# Changes to a minibinder for an OmpR/PhoB-type domain

The target is an OmpR/PhoB-type domain-containing protein from Pseudomonadota.

Target sequence, possibly a single domain: MSIDFIKRRVTVYGEEVKLTRKEYDLLRTLAQHAGQVVTHKQLLAAGWGATVTDTQFVRVYVGQLRQKIEEDPSARKLILTEPGIGYRLQDE

Starting binder: PSLAEEAAIELLAPFRNGKNLRRDFRRAIRRVKRRLRKAGNPRFLAIADEMERQIKAVFRLVDRNPELDEADAVQEEMSKYLPAMFEVERAQ

A model of the two together, with the target as the first chain:
């Protein structure tokens, strides 16, 4: 996976993936901590501010992002779930 | 999945294909509101109605300002209302 932070361009398996600003900001937050768990609270704060506290909301947006970058069911998983804690972008 | 989670997933689906965002959003919001009426949750339905009204205003803004990215603007506006849907559901 390749990310151009200036152009908001994401390429996965040689194909460009178009993300909205909100989806891109979520991916960028995960990428800034690649290999490390980003908590639900951190993701909410990064995208929606400290007043949003519902973790189910994060799951919806992570699911949306997964649909765009991980639509290979043959087990190429870029965004990993850490149950009850948050999410982690797999580094190479 | 909760009623709020299903609604959010359906309202975000139009942003994956990108061919006709306005038509796909109009269809999605119609289906979501039908389910909310059946569930008998007037506060949830009121949030969906307000969101729809504001997104229609975003469509008009984009029509007047073609340099704006429609998907970004619509999803940004939508993101102001989706958390409230989860909060109303949790309060029950």
């Amino acid at each position: 996976m390749s990310i151009d932070f200036i152009k908001r361009r994401v390429t996965v398996y040689g194909e460009e993936v178009k993300l909205t600003r909100k989806e891109y900001d979520l991916l960028r937050t995960l990428a800034q901590h690649a290999g490390q768990v980003v908590t639900h609270k951190q993701l909410l704060a990064a995208g929606w501010g400290a007043t949003v506290t519902d973790t189910q909301f994060v799951r919806v947006y992570v699911g949306q992002l997964r649909q765009k970058i991980e639509e290979d069911p043959s087990a190429r998983k870029l965004i990993l779930t850490e149950p009850g804690i948050g999410y982690r972008l797999q580094d190479e | 999945p909760s009623l709020a989670e299903e609604a959010a997933i359906e309202l975000l689906a139009p942003f994956r294909n990108g061919k006709n965002l306005r038509r796909d959003f109009r269809r999605a919001i119609r289906r979501v509101k039908r389910r909310l009426r059946k569930a008998g949750n007037p506060r949830f339905l009121a949030i969906a109605d307000e969101m729809e009204r504001q997104i229609k205003a975003v469509f008009r803004l984009v029509d007047r300002n073609p340099e704006l990215d429609e998907a970004d603007a619509v999803q940004e506006e939508m993101s102001k209302y989706l958390p409230a849907m989860f909060e109303v559901e949790r309060a029950q």

All structures and binding outcomes here are computed predictions, not measurements.

## Helix contacts around target Arg21, Phe57 and Gln64

Mutant 1 changes the starting binder, the first baseline, by Arg16Ser, Asp72Trp and Pro83Leu. Arg16 lies against target Gln64, Gln67 and Lys68, Asp72 touches target Arg21 and hydrogen-bonds to its backbone, and Pro83 rests on target Val52 and Phe57. Together the changes make predicted binding far worse. No reliable pose emerges, and no single change can be blamed.

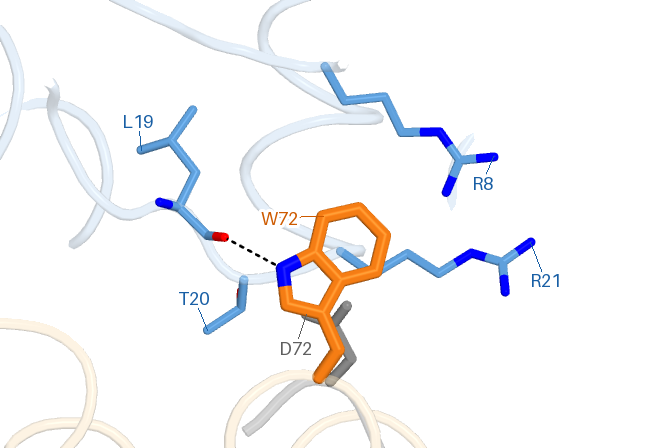
Asp72Trp beside target Arg8, Thr20 and Arg21, with the old side chain gray, the new one orange and target residues blue. Each close-up shows one of several predicted models, with close polar atoms joined by dashes; the text goes by what most predictions agree on, which may be fewer bonds.

Mutant 2 is Asp72Asn, which puts an amide in place of the acid beside target Arg21. The modelled interaction loses strength against the baseline. Asn72 keeps the backbone hydrogen bond but no longer packs against Arg21. A negative charge probably suits this basic neighborhood better.

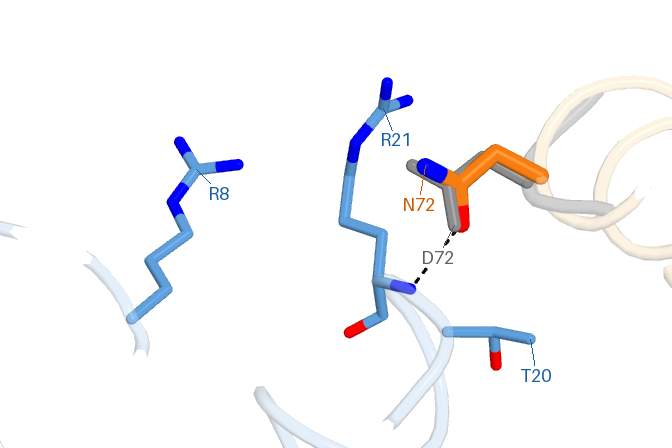
Asp72Asn with target Arg8, Thr20 and Arg21.

Mutant 3 is Leu12Lys, in helix 1. Leu12 sits against target Tyr61 and Gln64, with a backbone hydrogen bond to the latter. Judged against the baseline, the predicted hold is far looser. The binder cannot be placed with confidence, plausibly because a charged group is costly to bury where leucine fits.

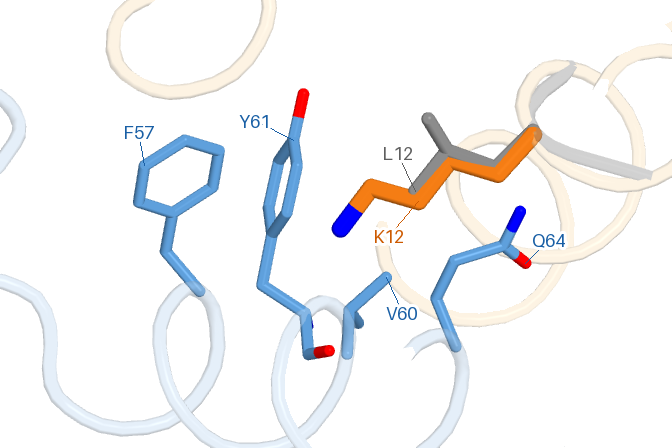
Leu12Lys laid onto the baseline pose, among target Phe57, Val60, Tyr61 and Gln64.

Mutant 4 combines Asn20Lys, Pro83Leu and Glu87Ala. Pro83 meets target Val52 and Phe57, while the binder's loop residue Asn20 and helix 4 residue Glu87 have no lasting target contact. The binder is predicted to bind better, and this mutant becomes the baseline. Leu83 keeps both of proline's partners and adds target Trp48. Ala87 grazes target Asp54, Lys20 stays free, and binder Gln75 gains a hydrogen bond to target Tyr61. Leucine may fill the hydrophobic patch more fully and suit the helix better than proline, though its share of the gain is not isolated.

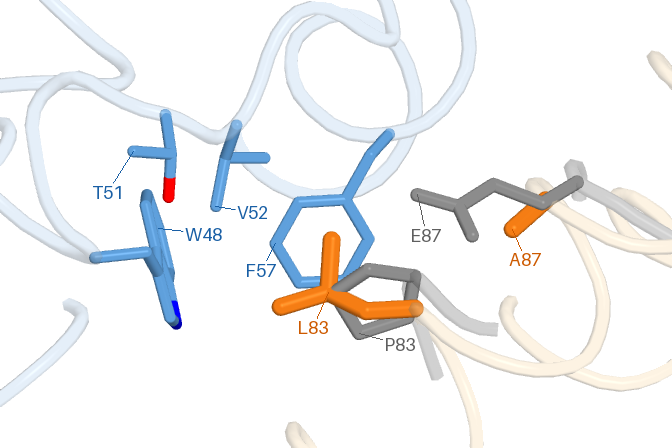
Pro83Leu and Glu87Ala with target Trp48, Val52 and Phe57.

Mutant 5 is Ser79Asn, at a helix 4 serine that only brushes target Lys22, Trp48, Phe57 and Tyr61. The computed interaction keeps about the strength of the baseline, and Ser79 stays. Asn79 packs against target Phe57 and Tyr61 and hydrogen-bonds to the latter, but binder Gln75 loses its bond to that tyrosine and Leu83 leaves target Trp48. The gains and losses seem to cancel.

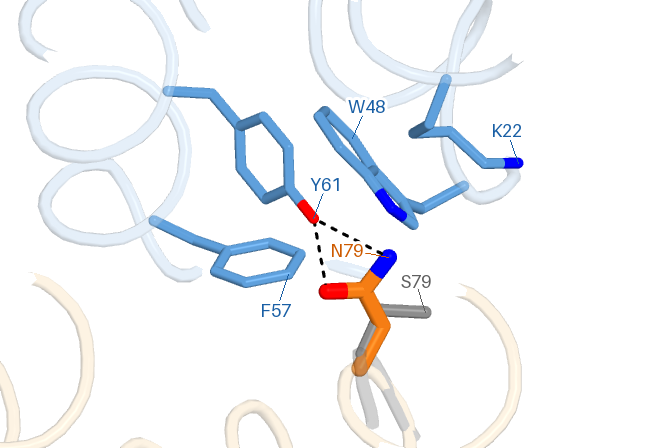
Ser79Asn amid target Lys22, Trp48, Phe57 and Tyr61.

Mutant 6 carries Ala8Trp, Ser79Ile and Phe86His. Binder Ala8 rests on target Val60, Ser79 skims the target's aromatic patch, and Phe86 covers target Asp54, Gln56 and Phe57. The modelled hold is much looser than the baseline's, with no dependable pose. Crowding at two formerly small residues is one possible cause, and the more polar ring at 86 is another.

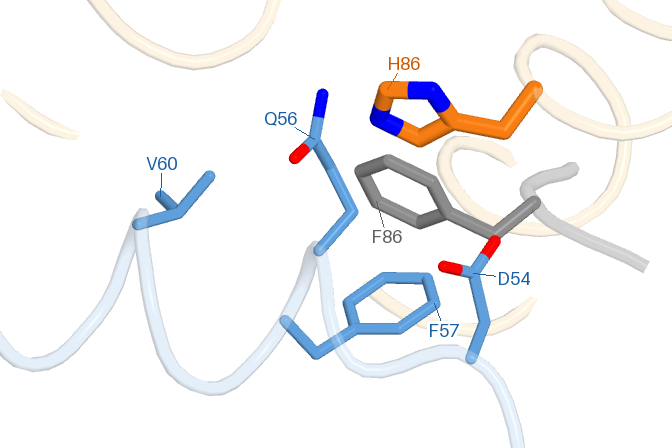
Phe86His near target Asp54, Gln56 and Phe57.

Mutant 7 is Asp72Glu, lengthening the acid that meets target Arg21 and its backbone. The change makes predicted binding far worse. Glu72 keeps those contacts and also touches target Thr20, while binder Gln75 loses its hydrogen bond to target Tyr61. The extra methylene may displace the neighboring helix turn, so charge alone appears insufficient here.

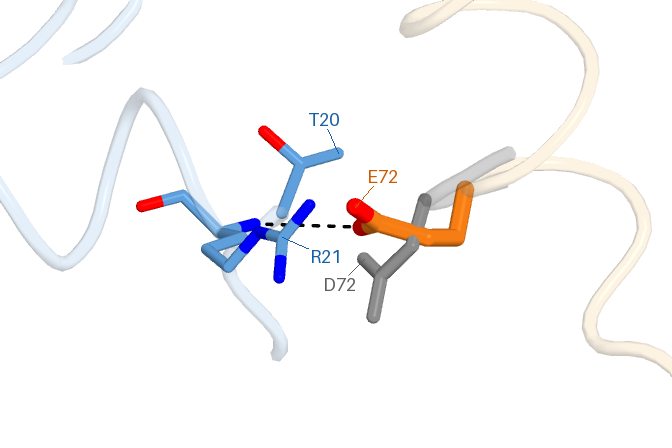
Asp72Glu beside target Thr20 and Arg21.

## The target's Phe57 patch and the start of binder helix 1

Mutant 8 is Phe86Leu, replacing the ring that spans target Asp54, Gln56 and Phe57. The predicted interaction is weaker than the baseline's. Leu86 still meets Gln56 and Phe57 but not Asp54, and binder Glu5 gains a hydrogen bond to target Gln56. Leucine probably covers too little of the surface that the broad ring reaches.

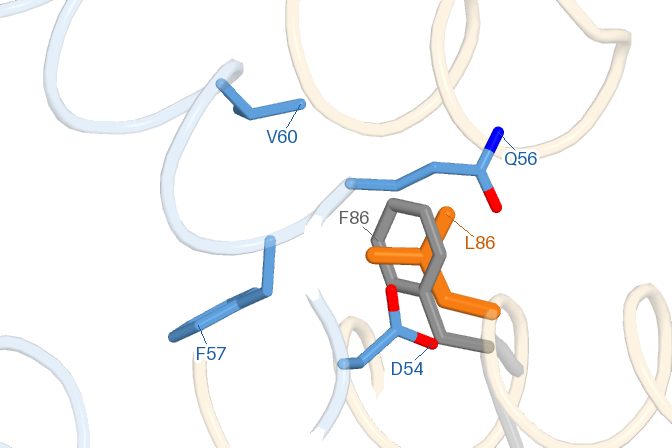
Phe86Leu with target Asp54, Gln56 and Phe57.

Mutant 9 joins Arg16Lys, Leu82Phe and Phe86Arg. In this baseline Arg16 leans on target Gln67, while Leu82 and Phe86 share target Phe57. The computed hold is far looser, and the binder's placement is uncertain. Added bulk and charge around that target ring may disturb the packing, but the three effects cannot be separated.

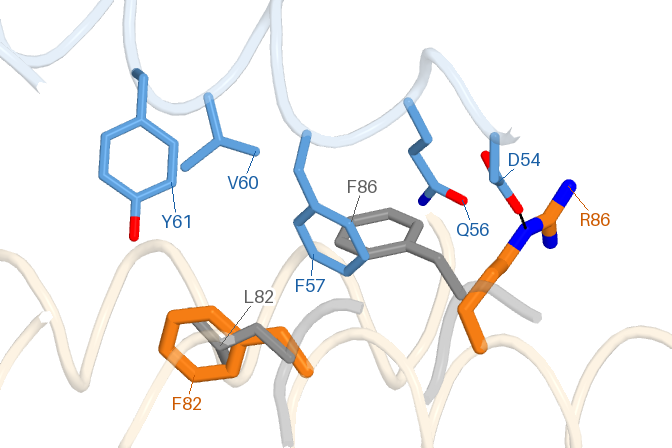
Phe86Arg and Leu82Phe around target Asp54, Gln56, Phe57 and Tyr61.

Mutant 10 is Ala4Val, at a helix 1 position with no persistent target contact. The change improves predicted binding and is carried into the baseline. Val4 makes no steady contact either. Elsewhere, binder Leu12 gains packing against target Gln64, and Ser79 against target Trp48. Glu76 trades its salt bridge with target Lys22 for packing, and Leu83 leaves target Val52. A subtle reseating of the helices is possible, but the contacts do not clearly explain the gain.

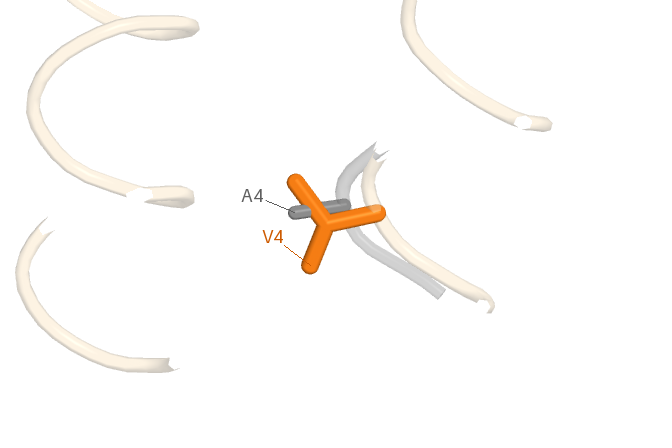
Ala4Val, with no target residue near enough to draw.

## The polar site at target Thr20 and the neighboring aromatics

Mutant 11 is Asp72Gln. Asp72 now forms a salt bridge with target Arg8, touches target Thr20 and Arg21, and bonds to the Arg21 backbone. The modelled interaction loses a great deal of strength, and no trustworthy pose remains. Glutamine is both neutral and longer, so it likely combines the drawbacks of asparagine and glutamate.

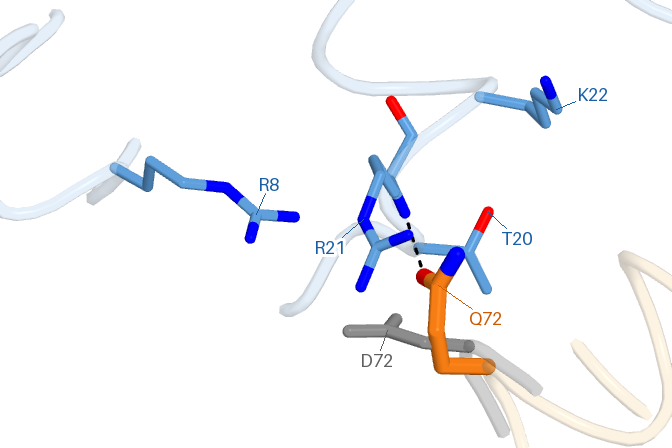
Asp72Gln near target Arg8, Thr20 and Arg21.

Mutant 12 makes Arg16Ser, Asp72Glu and Gln75Asn. Arg16 touches target Gln67, Asp72 pairs with target Arg8, and Gln75 packs and hydrogen-bonds with target Thr20, Glu23 and Tyr61. Against the baseline, the expected hold is far looser. Glu72 lacks the salt bridge, Asn75 keeps only the Tyr61 bond, and Ser16 bonds to target Gln64. Backbone hydrogen bonds from binder Leu12 and Phe15 to the target also disappear. Given mutant 7, Glu72 may account for much of the loss.

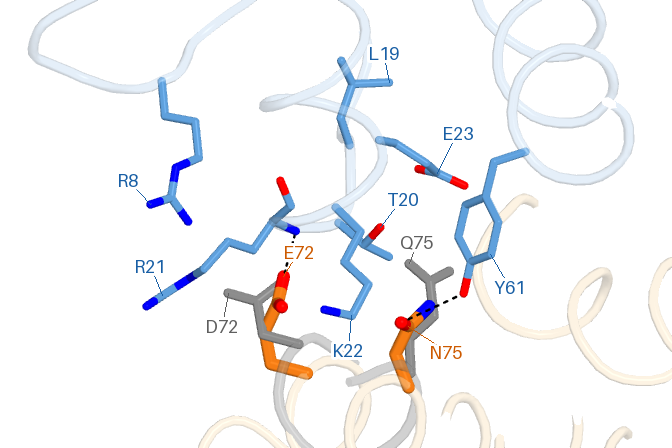
Gln75Asn and Asp72Glu with target Arg8, Thr20, Arg21, Glu23 and Tyr61.

Mutant 13 combines Leu12Ile, Leu82Phe and Phe86Met. Leu12 contacts target Tyr61 and Gln64, and the other two meet target Phe57. These changes make computed binding much worse, leaving no credible pose. All three residues remain hydrophobic, which suggests that this surface also discriminates by shape.

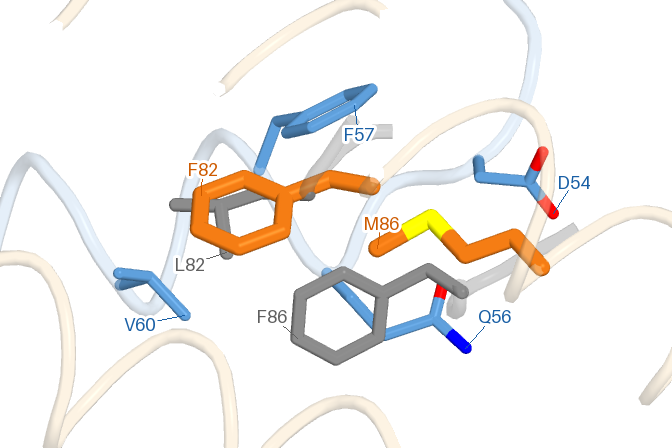
Phe86Met and Leu82Phe near target Gln56, Phe57 and Val60.

Mutant 14 is Gln75Asn alone, shortening the amide that links target Thr20, Glu23 and Tyr61. The predicted interaction weakens relative to the baseline. Asn75 touches Thr20 and bonds to Tyr61, but the hydrogen bonds to Thr20 and Glu23 are gone. Glutamine's length seems necessary to reach all these partners at once.

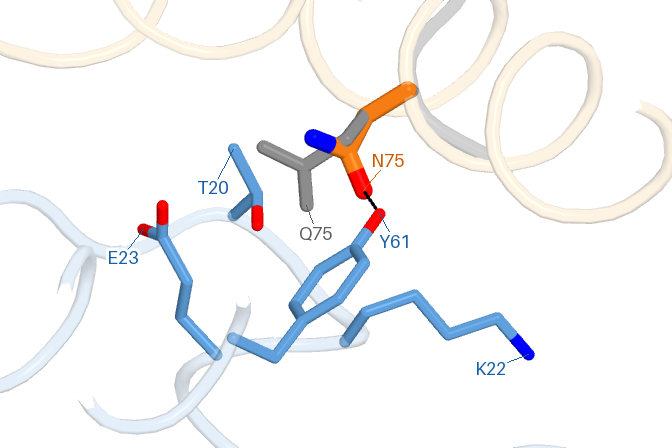
Gln75Asn among target Thr20, Glu23 and Tyr61.

## Along the target from Asp54 to Lys68

Mutant 15 carries Ile9Glu, Arg16Asn and Ala71Gln. Ile9 rests on target Val60 and Arg16 on target Gln67, while Ala71 just reaches target Thr20. The modelled hold is looser than the baseline's. Glu9 and Gln71 keep the old contacts, Asn16 bonds to target Gln64 instead, and binder Leu12 stops packing there. An acid against a valine may be unfavorable, though it is not tested alone.

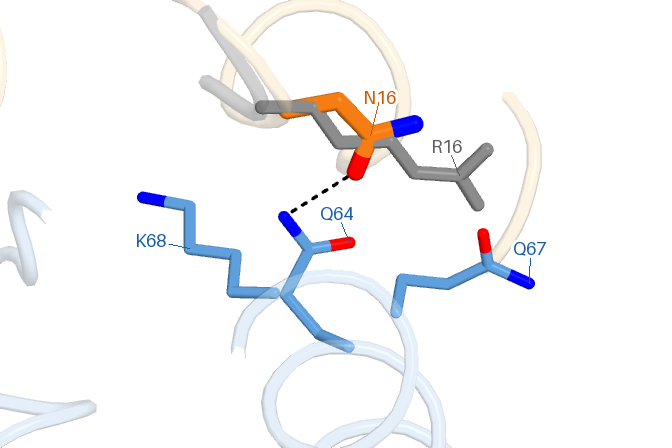
Arg16Asn beside target Gln64, Gln67 and Lys68.

Mutant 16 makes Ile9Val, Glu76Gln and Leu82Met, at residues touching target Val60, Lys22 and Phe57, respectively. The binder is predicted to bind worse. Each position keeps its partner, Gln76 through a hydrogen bond. Binder Leu83 regains target Val52, but Ser79 loses packing with target Trp48 and Tyr61, and Gln75 with target Glu23. Even conservative changes may together shift helix 4.

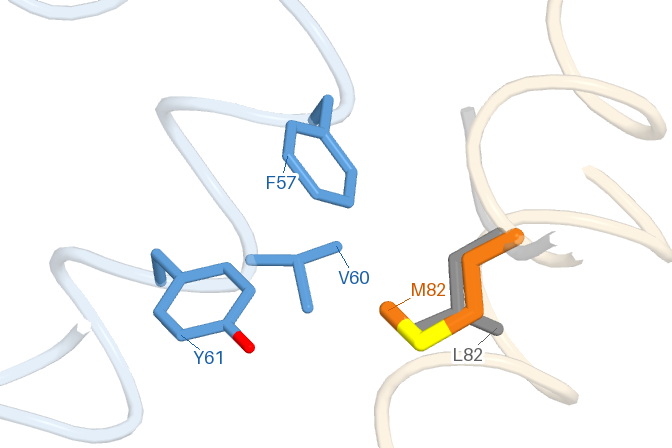
Leu82Met with target Phe57, Val60 and Tyr61.

Mutant 17 combines Glu5Lys, Arg16Lys and Arg90Ser. Glu5 forms a salt bridge with target Arg59 and Arg90 with target Asp54, while Arg16 touches target Gln67. The computed interaction falls far below the baseline in strength. Both salt bridges vanish and both lysines merely skim the target, though Ser90 hydrogen-bonds to Asp54. Lost charge pairing is a likely cause, perhaps with repulsion between Lys5 and target Arg59.

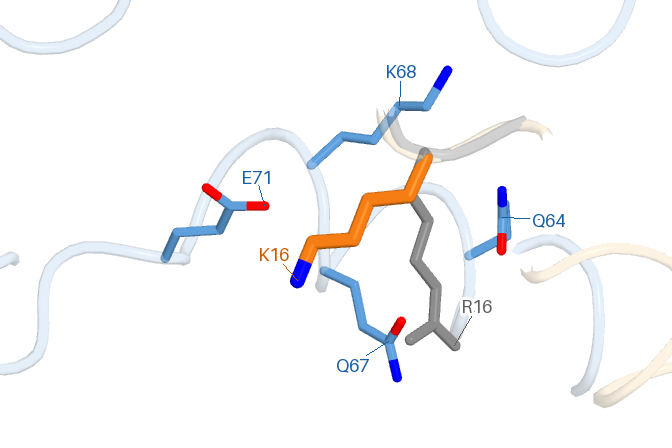
Arg16Lys near target Gln64, Gln67, Lys68 and Glu71.

Mutant 18 is Phe86Thr, again at the ring over target Asp54, Gln56 and Phe57. Judged against the baseline, the predicted hold is far looser. Thr86 hydrogen-bonds to Asp54 and still touches Phe57 but gives up Gln56, and binder Gln75 loses its contacts with target Tyr61. New polar contacts, including binder Ser2 with target Gln56, apparently cannot replace the ring's surface.

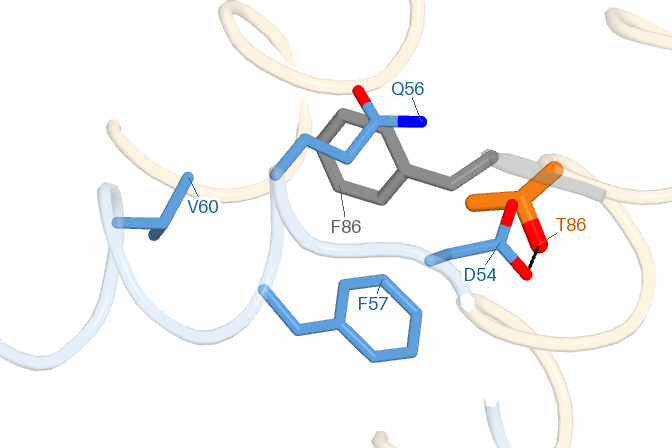
Phe86Thr beside target Asp54, Gln56 and Phe57.

Mutant 19 joins Glu76Phe, Phe86Val and Ala87Gly. Glu76 lies against target Lys22, Phe86 covers the target's Phe57 patch, and Ala87 grazes target Asp54. The changes make modelled binding far worse, with no reliable pose to inspect. The smaller residue at 86, the lost acid and a helix-weakening glycine could each contribute.

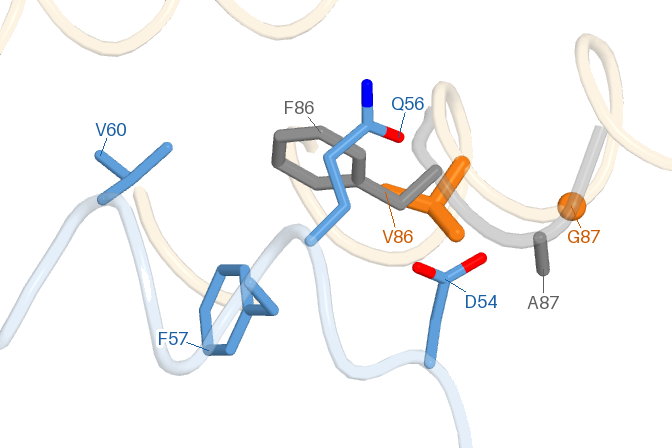
Phe86Val and Ala87Gly with target Asp54, Gln56 and Phe57.

## The whole interface

The best design is mutant 10, which carries Ala4Val, Asn20Lys, Pro83Leu and Glu87Ala. Its interface is modelled with confidence, and it is predicted to bind far better than the starting binder.

Final binder: PSLVEEAAIELLAPFRNGKKLRRDFRRAIRRVKRRLRKAGNPRFLAIADEMERQIKAVFRLVDRNPELDEADAVQEEMSKYLLAMFAVERAQ

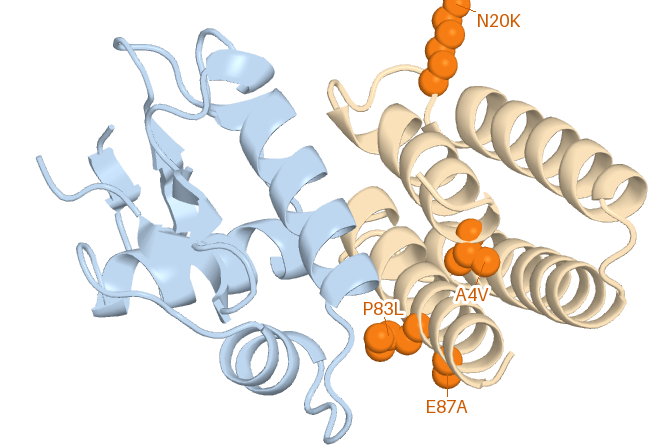
The final complex, with the target pale blue, the binder pale orange and side chains that differ from the start as orange spheres.

The predictions favor a binder that lays two helices over the target's Trp48, Phe57, Val60 and Tyr61. Helix 1 supplies Ala8, Ile9 and Leu12, and helix 4 supplies leucines at 82 and 83 and a broad aromatic ring at 86. Serine and asparagine fare alike at 79. Valine is favored over alanine at 4 despite making no steady contact, while the support for Leu83 comes only in company with Lys20 and Ala87.

At the polar site, the predictions favor exact reach: a short acid at 72 for target Arg8 and the Arg21 backbone, and glutamine at 75 for target Thr20, Glu23 and Tyr61. They also favor keeping Glu5 and Arg90 opposite target Arg59 and Asp54, and Arg16 by target Gln67, although these are changed only in combinations. They argue against lysine at 12, a longer or neutral residue at 72, a shorter amide at 75, and smaller, nonaromatic side chains at 86.